# A minibinder for an Asgard ACT domain-containing protein

The target was an ACT domain-containing protein from the Asgard group.

Target sequence: MMPSSNRLRAFSQGEVNMPTSYEGATAGRVLVFDDSDSVRFPKAFKTAMGTKKGLMVLVHKDRLIKVFPLDTDEVSFLSLEIGKLTNNFLTMLSGIFKKSGLVDLLFSTGVCLRGTKCFYECYFSPKQLTVGMDELRRLLRELEGVKNVVIEPVPA

Starting binder: RRYFEIGVDMDSEELGRAEYIDKDGDELIAELSRKTDPLTGEVWYHLAIYNDRRNQEFHFDFEEEEQAYQIYYFFVNN

Structure prediction before any mutation:
């Protein structure tokens, strides 16, 4: 009964003519975005989550929210400021992730500004780490082109 | 990884796709696309690089097409 992909569109619109024996493929709800910082999720969405917690990531440029089911409370946010994005950056970053035990990222994204300045961000469960957080910061700061490393817990 | 997405569905046009081997021997897929916000008409460029073997994704957005292609070829031709 899971969605067949890793996406679910919350703005699906459905008209219901009171089917008694049908199992619907979709459920629709009109959401109202007022001045409050809360939005009511429909029951079907909460059921599909299957967990009591989720990591919510607002992706500003895409005007979208991603919600990842969580079975743990702990999520860390990592941000790299990259002054010069080199063509071996991903290879070196992947090597550091492998060395550090980071095999499963919840989400990652980046943005490149004019010139070659970029920011790379990701979210991960710190329980994966096989090195200390200070060692991870040190390894990341040694990447060619990286000017700054921020690693912080994601607030509840 | 499974997740749920809420928001505007951006128009996407594929500009390029390549499979390549990185310096560690991993097979990677790079996808370059033009994104258009259907509500505002804003255009930007998205590079996604996937390492399915390691379950890793790297995503970058660019304001300028030329920069997006330059970075795309930096990765693909490495």
């Amino acid at each position: 009964m899971m969605p067949s992909s890793n996406r679910l569109r919350a703005f699906s619109q459905g008209e219901v003519n009171m089917p008694t024996s049908y199992e619907g493929a979709t459920a629709g709800r009109v959401l109202v975005f007022d001045d409050s910082d809360s939005v009511r999720f429909p029951k079907a969405f909460k059921t599909a989550m299957g967990t009591k917690k989720g990591l919510m990531v607002l992706v500003h440029k895409d005007r979208l929210i991603k919600v990842f089911p969580l079975d743990t409370d702990e999520v860390s946010f990592l941000s790299l400021e990259i002054g010069k994005l080199t063509n071996n950056f991903l290879t070196m970053l992947s090597g550091i992730f492998k060395k550090s035990g980071l095999v499963d990222l919840l989400f990652s994204t980046g943005v490149c500004l004019r010139g070659t300045k970029c920011f790379y961000e990701c979210y991960f469960s710190p329980k994966q780490l096989t090195v200390g957080m200070d060692e991870l910061r040190r390894l990341l700061r040694e990447l060619e082109g990286v000017k700054n490393v921020v690693i912080e817990p994601v607030p509840a | 990884r499974r997740y749920f997405e809420i928001g505007v569905d951006m128009d996407s046009e594929e500009l390029g796709r390549a499979e390549y081997i990185d310096k560690d021997g991993d097979e990677l897929i790079a996808e370059l696309s033009r994104k258009t916000d259907p509500l505002t008409g804003e255009v930007w460029y998205h590079l996604a690089i996937y390492n399915d073997r390691r379950n890793q994704e790297f995503h970058f957005d660019f304001e300028e097409e030329e920069q997006a292609y330059q970075i795309y070829y930096f990765f693909v031709n490495n």

All structures and effects described here were predicted by a model, and none was checked by experiment.

## The binder's strands and helix

The first step made W44F in binder strand 4, and it was predicted to be neutral. Both rings rested against target K61, suggesting that the smaller one was enough, although binder V8 lost its backbone hydrogen bond to target R63. The starting design remained the baseline, the best design so far.

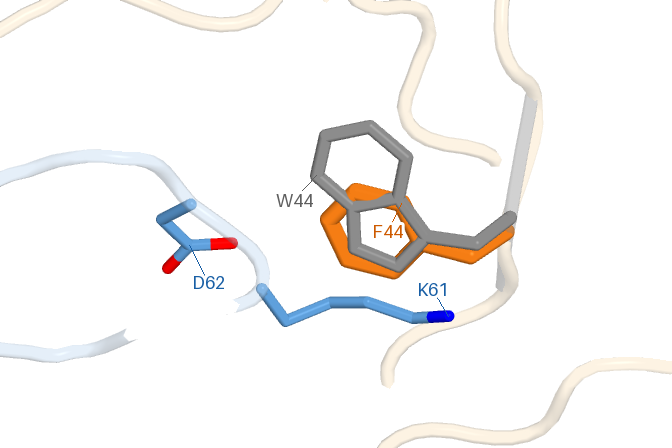
W44F beside target K61 and D62, with the old side chain gray, the new one orange and target residues blue. Only one of the repeated predictions is pictured each time, with dashes for its possible hydrogen bonds; the text counts only contacts that most of the models share.

Next came E5Q in strand 1 and D9E in the following loop, which ranked level with the baseline. Glutamine kept the contact with target L64, but a backbone hydrogen bond to target L8 disappeared. Neither acid at position 9 engaged the target steadily.

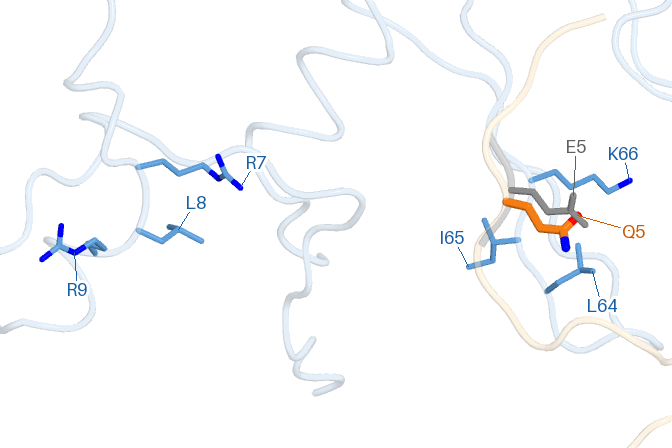
E5Q with target L8, L64 and K66.

Step 3 combined the loop mutations D9S and E64K with F74Y in the helix, and the ranking hardly moved. Tyrosine touched target T86 as well as N87. Position 9 stayed free, and position 64 gave up only a glancing contact with target R114.

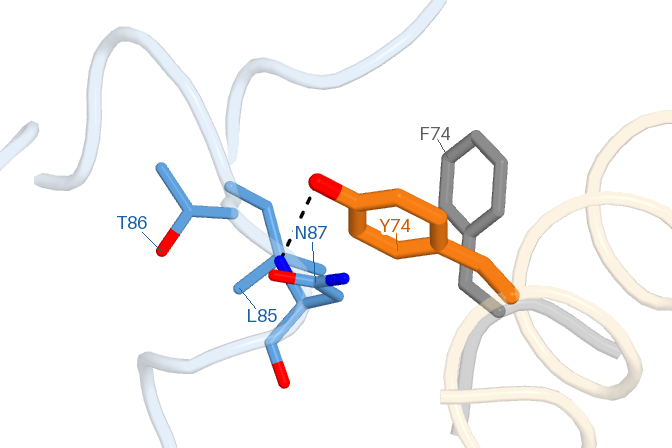
F74Y with target L85, T86 and N87.

E5W, paired with H59S in strand 5, was also predicted to be neutral. Tryptophan lay against target L64 and K66, while binder Y3 lost its hydrogen bond to that lysine. Serine replaced packing against target T109 with a hydrogen bond and preserved the backbone pairing with G110.

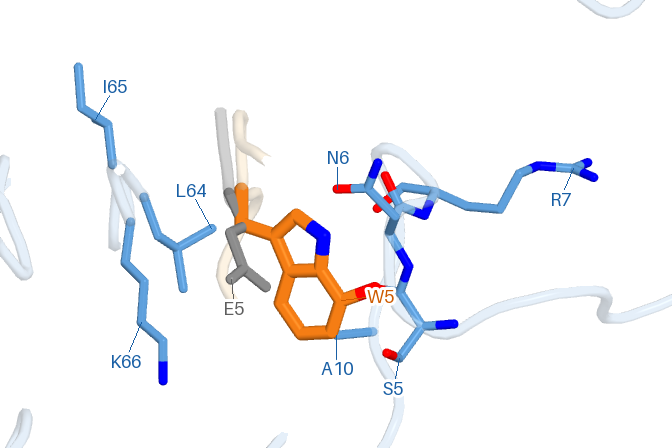
E5W with target L64, I65 and K66.

## The N-terminal strand and its loops

Step 5 introduced I6W in strand 1, M10R in the next loop and D22S in strand 2. It ranked worse and could not be placed reliably on the target. I6 had packed against target F41 while pairing with the I65 backbone, M10 had touched target D62, and D22 had only grazed target T91. Tryptophan may have been too bulky for the paired strand, but it was not tested alone.

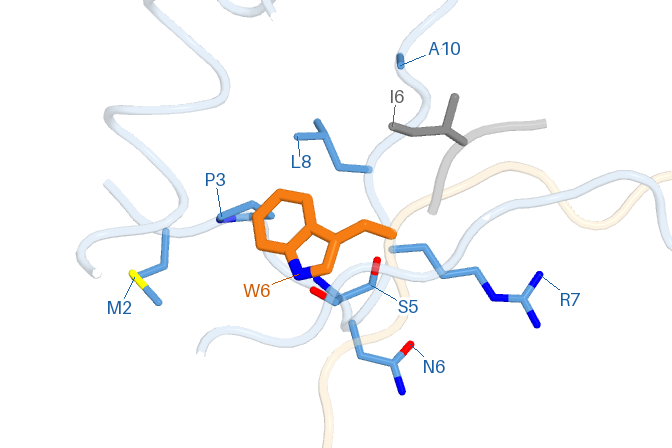
I6W laid onto the earlier design's pose, with target residues including N6, R7 and L8.

F4Y, in strand 1, left the ranking essentially unchanged. The ring stayed against target F45, A48 and M49, losing P69 but adding a hydrogen bond to the A48 backbone. This greasy patch apparently accepted a hydroxyl without rewarding it.

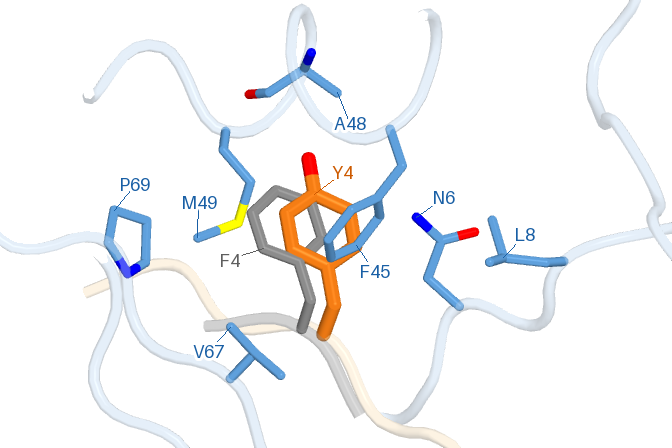
F4Y with target F45, A48, M49 and P69.

Changing the N-terminal loop with R1K, R2N and Y3H was predicted to be neutral. Lysine kept the salt bridge to target D104 and the contact with L106, though not F68. Position 2 remained peripheral. Histidine, another flat ring able to hydrogen-bond, reproduced tyrosine's contacts with target K66 and F68.

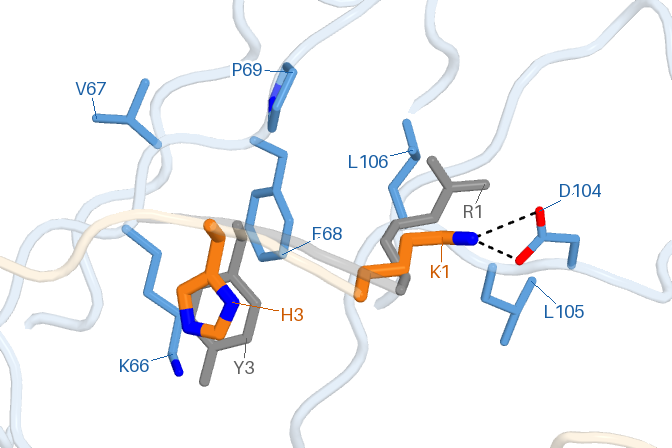
Y3H and R1K with target K66, F68, D104 and L106.

R2A and T40Y in the loops, together with G7F in strand 1, ranked lower and gave no dependable binding arrangement. All three original residues had only brushed the target, with G7 near its R63 and L64, and T40 near R63. The new rings may have crowded that area.

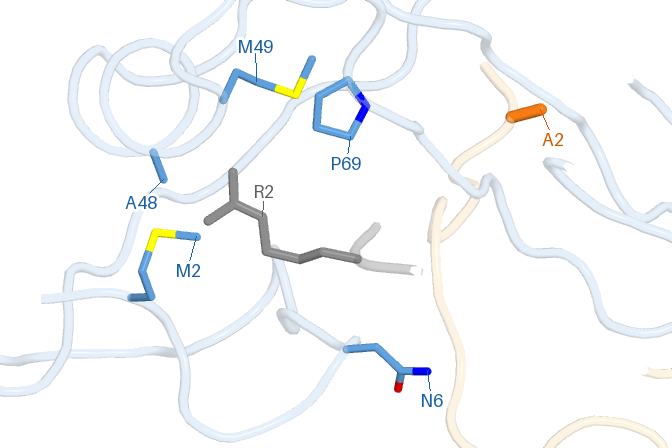
R2A laid onto the earlier design's pose, with target A48, M49 and P69.

Step 9 tried R1Y with D9E and ranked about the same as the baseline. Tyrosine abandoned arginine's salt bridge to target D104 and its packing against F68 and L106, while position 9 again found no partner. Those terminal contacts therefore seemed dispensable.

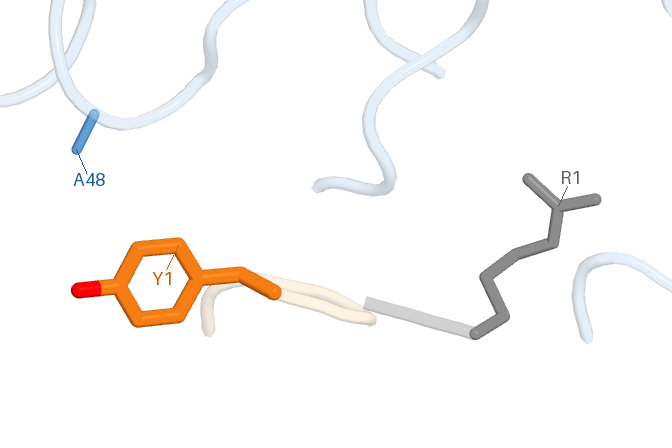
R1Y near target A48, with the old binder laid onto the new pose.

## Strands 5 and 1

N55Y, in strand 5, was predicted to be neutral. Asparagine's hydrogen bond to target D104 vanished and tyrosine made no lasting contact, so that bond probably contributed little.

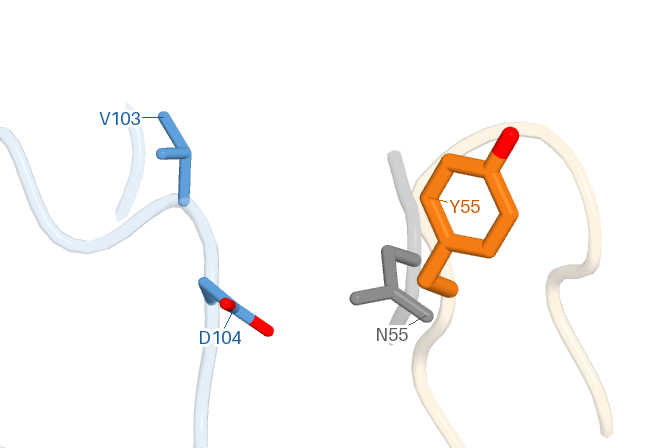
N55Y with target V103 and D104.

I6M with F62I, in strand 5, made no real difference to the ranking. Both remained hydrophobic and kept their target partners, F41 and C112 respectively. Binder E63 gained contacts along target C112 to R114, perhaps offsetting losses such as binder F58's contact with target L93.

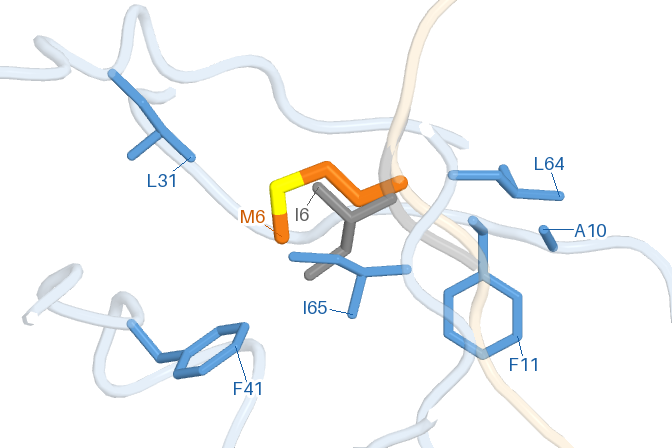
I6M with target L31, F41 and I65.

Step 12, F4I with Q56E in strand 5, also ranked alongside the baseline. Isoleucine held target F45 and M49 but no longer reached A48 or P69. Glutamate kept the hydrogen bond to target S94 and packed against it. Position 4 evidently did not require a ring. None of the mutations so far had been retained.

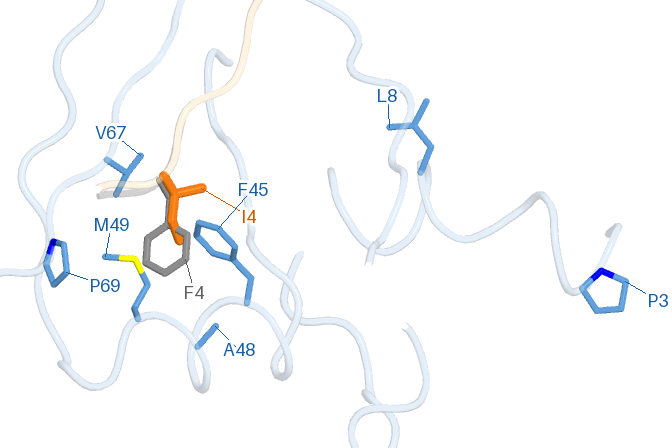
F4I with target F45, A48, M49 and P69.

## Around target K61

Step 13 combined Y3H, W44F and the loop mutation E63D, and was predicted to strengthen binding. H3 preserved the contacts with target K66 and F68, and F44 touched target D62 as well as K61. Where E63 had skimmed target C112 and R114, the shorter aspartate formed a salt bridge with K61, which binder E42 gave up. The first two mutations had appeared in neutral steps, making E63D a plausible contributor, though it was never isolated. All three entered the baseline.

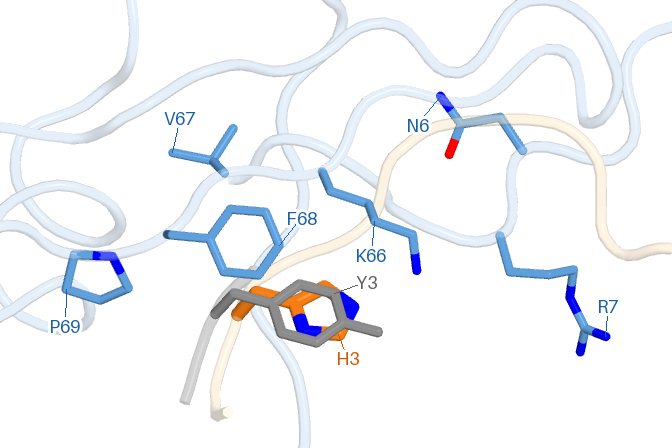
Y3H with target K66, V67 and F68.

Q56K and D61A, both in strand 5, ranked higher than this new baseline. Lysine lost glutamine's contacts with target S94. Alanine still touched target K61 and paired with the G110 and C112 backbone, but removed a negative charge close to target D62. Relief of that repulsion was a reasonable explanation, although the mutations came together and binder Y20 also gained a hydrogen bond to target N87. Both were carried forward.

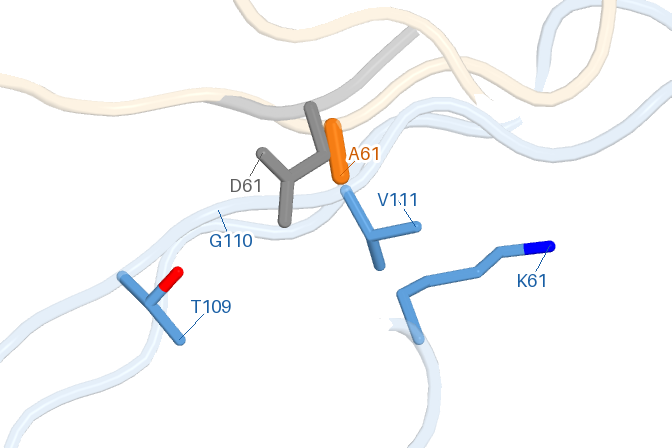
D61A with target K61, T109 and G110.

## The paired strands and the helix

R1L, R2K and H59L were together predicted to be deleterious. Leucine at position 1 kept target F68 and L106 but lost polar contacts with D104 and L105, and K2 stayed peripheral. L59 added contacts with target F107 and T109, while binder Y20 left target N87 and binder F58 left target L90. Since losing the D104 salt bridge had been tolerated before, those more distant losses may have mattered more. The baseline stood.

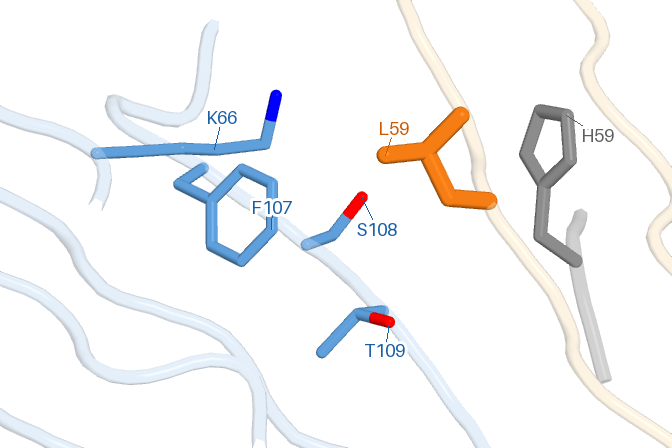
H59L with target F107, S108 and T109.

Step 16, H3D with I6M, ranked far worse. Aspartate formed a salt bridge with target K66 and still touched F68, but lost the ring's packing against the lysine. Methionine moved from target F41 to L31 and F33. I6M had been tolerated when it stayed on F41, so its displacement, the missing ring, or both could have been responsible.

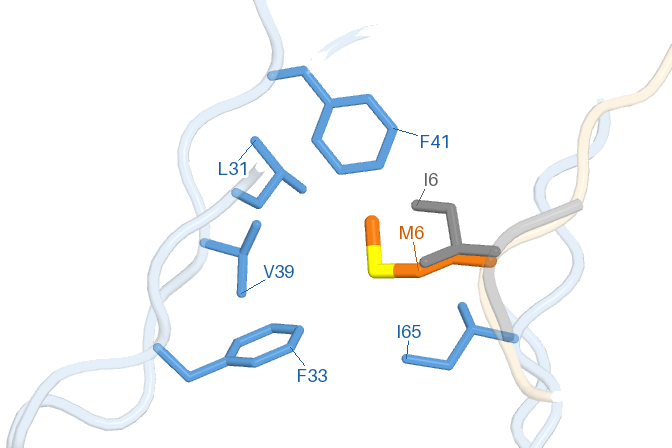
I6M with target L31, F33 and F41.

E5W with G7F was predicted to weaken binding greatly, and the binder shifted on the target. Position 5 lost its contact with target L64 and its salt bridge with K66, and merely grazed K61 and L113. F7 found no steady partner, and binder R1 lost its contacts. E5W had earlier appeared in a neutral step, whereas both designs with G7F ranked lower, pointing to a probable lack of room at position 7. Neither mutation was kept.

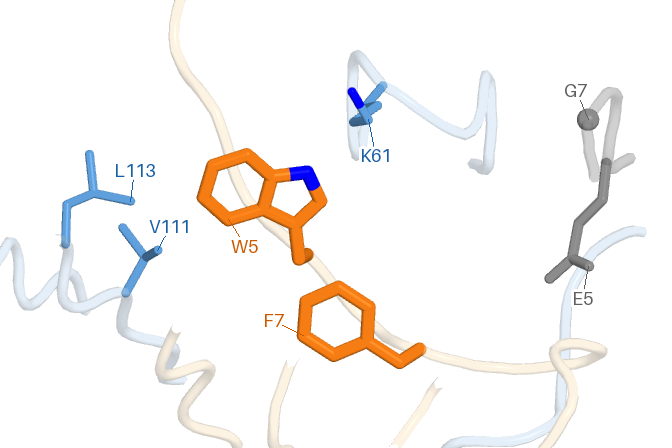
E5W and G7F with target K61, V111 and L113, with the old binder laid onto the new pose.

Q67H, in the helix, was predicted to be beneficial and was retained. Glutamine had only lightly touched target C112, L113, T116 and C118, whereas histidine settled against G115 and T116. Its flat ring probably fitted this turn in the target better. The gain came from this mutation alone, despite the loss of binder D63's salt bridge to target K61.

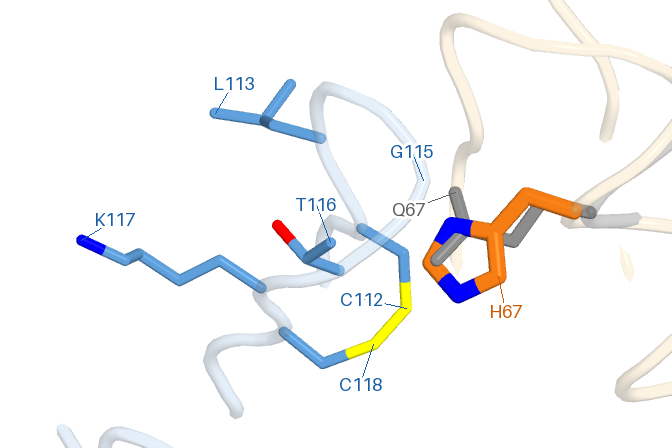
Q67H with target L113, G115 and T116.

## What the target wants from a binder

The best design carried Y3H, W44F, Q56K, D61A, E63D and Q67H. It ranked far better than the start, and its interface was predicted with confidence.

Final binder: RRHFEIGVDMDSEELGRAEYIDKDGDELIAELSRKTDPLTGEVFYHLAIYNDRRNKEFHFAFDEEEHAYQIYYFFVNN

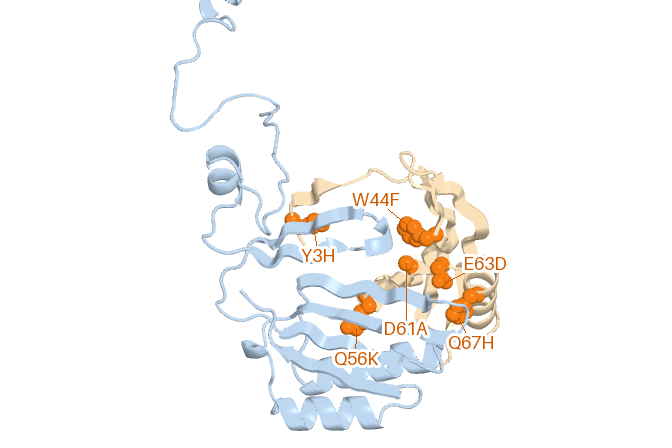
The final complex, with the target pale blue, the binder pale orange and side chains that differ from the start shown as orange spheres.

The predictions favored a binder that paired its backbone with the target in two places: positions 4 to 8 along target V67, I65 and R63, and positions 59 to 63 along target G110 and C112. Hydrophobic side chains accompanied both pairings. Position 4 covered target F45 and M49 with either a ring or isoleucine, I6 met target F41, and position 62 met target C112. Binder F58, F60, I71 and F75 together covered target L85 and L90, although these were never varied.

Around that core, the predictions favored a hydrogen-bonding ring at position 3 against target K66 and F68, and, most directly, histidine at 67 against target G115 and T116. Small, uncharged alanine at 61 and aspartate at 63 each arrived in an improved design, with less certain individual credit. Positions 9 and 55 were tolerant, as was position 1 in most combinations.

The features to avoid, all inferred from combined mutations, were a large ring at position 7, tryptophan at 6, aspartate at 3 alongside methionine at 6, and an acid at 61 close to target D62. Changes that pulled the binder off target F41, N87 or L90 also called for caution, since a new salt bridge or extra packing elsewhere did not guarantee stronger predicted binding.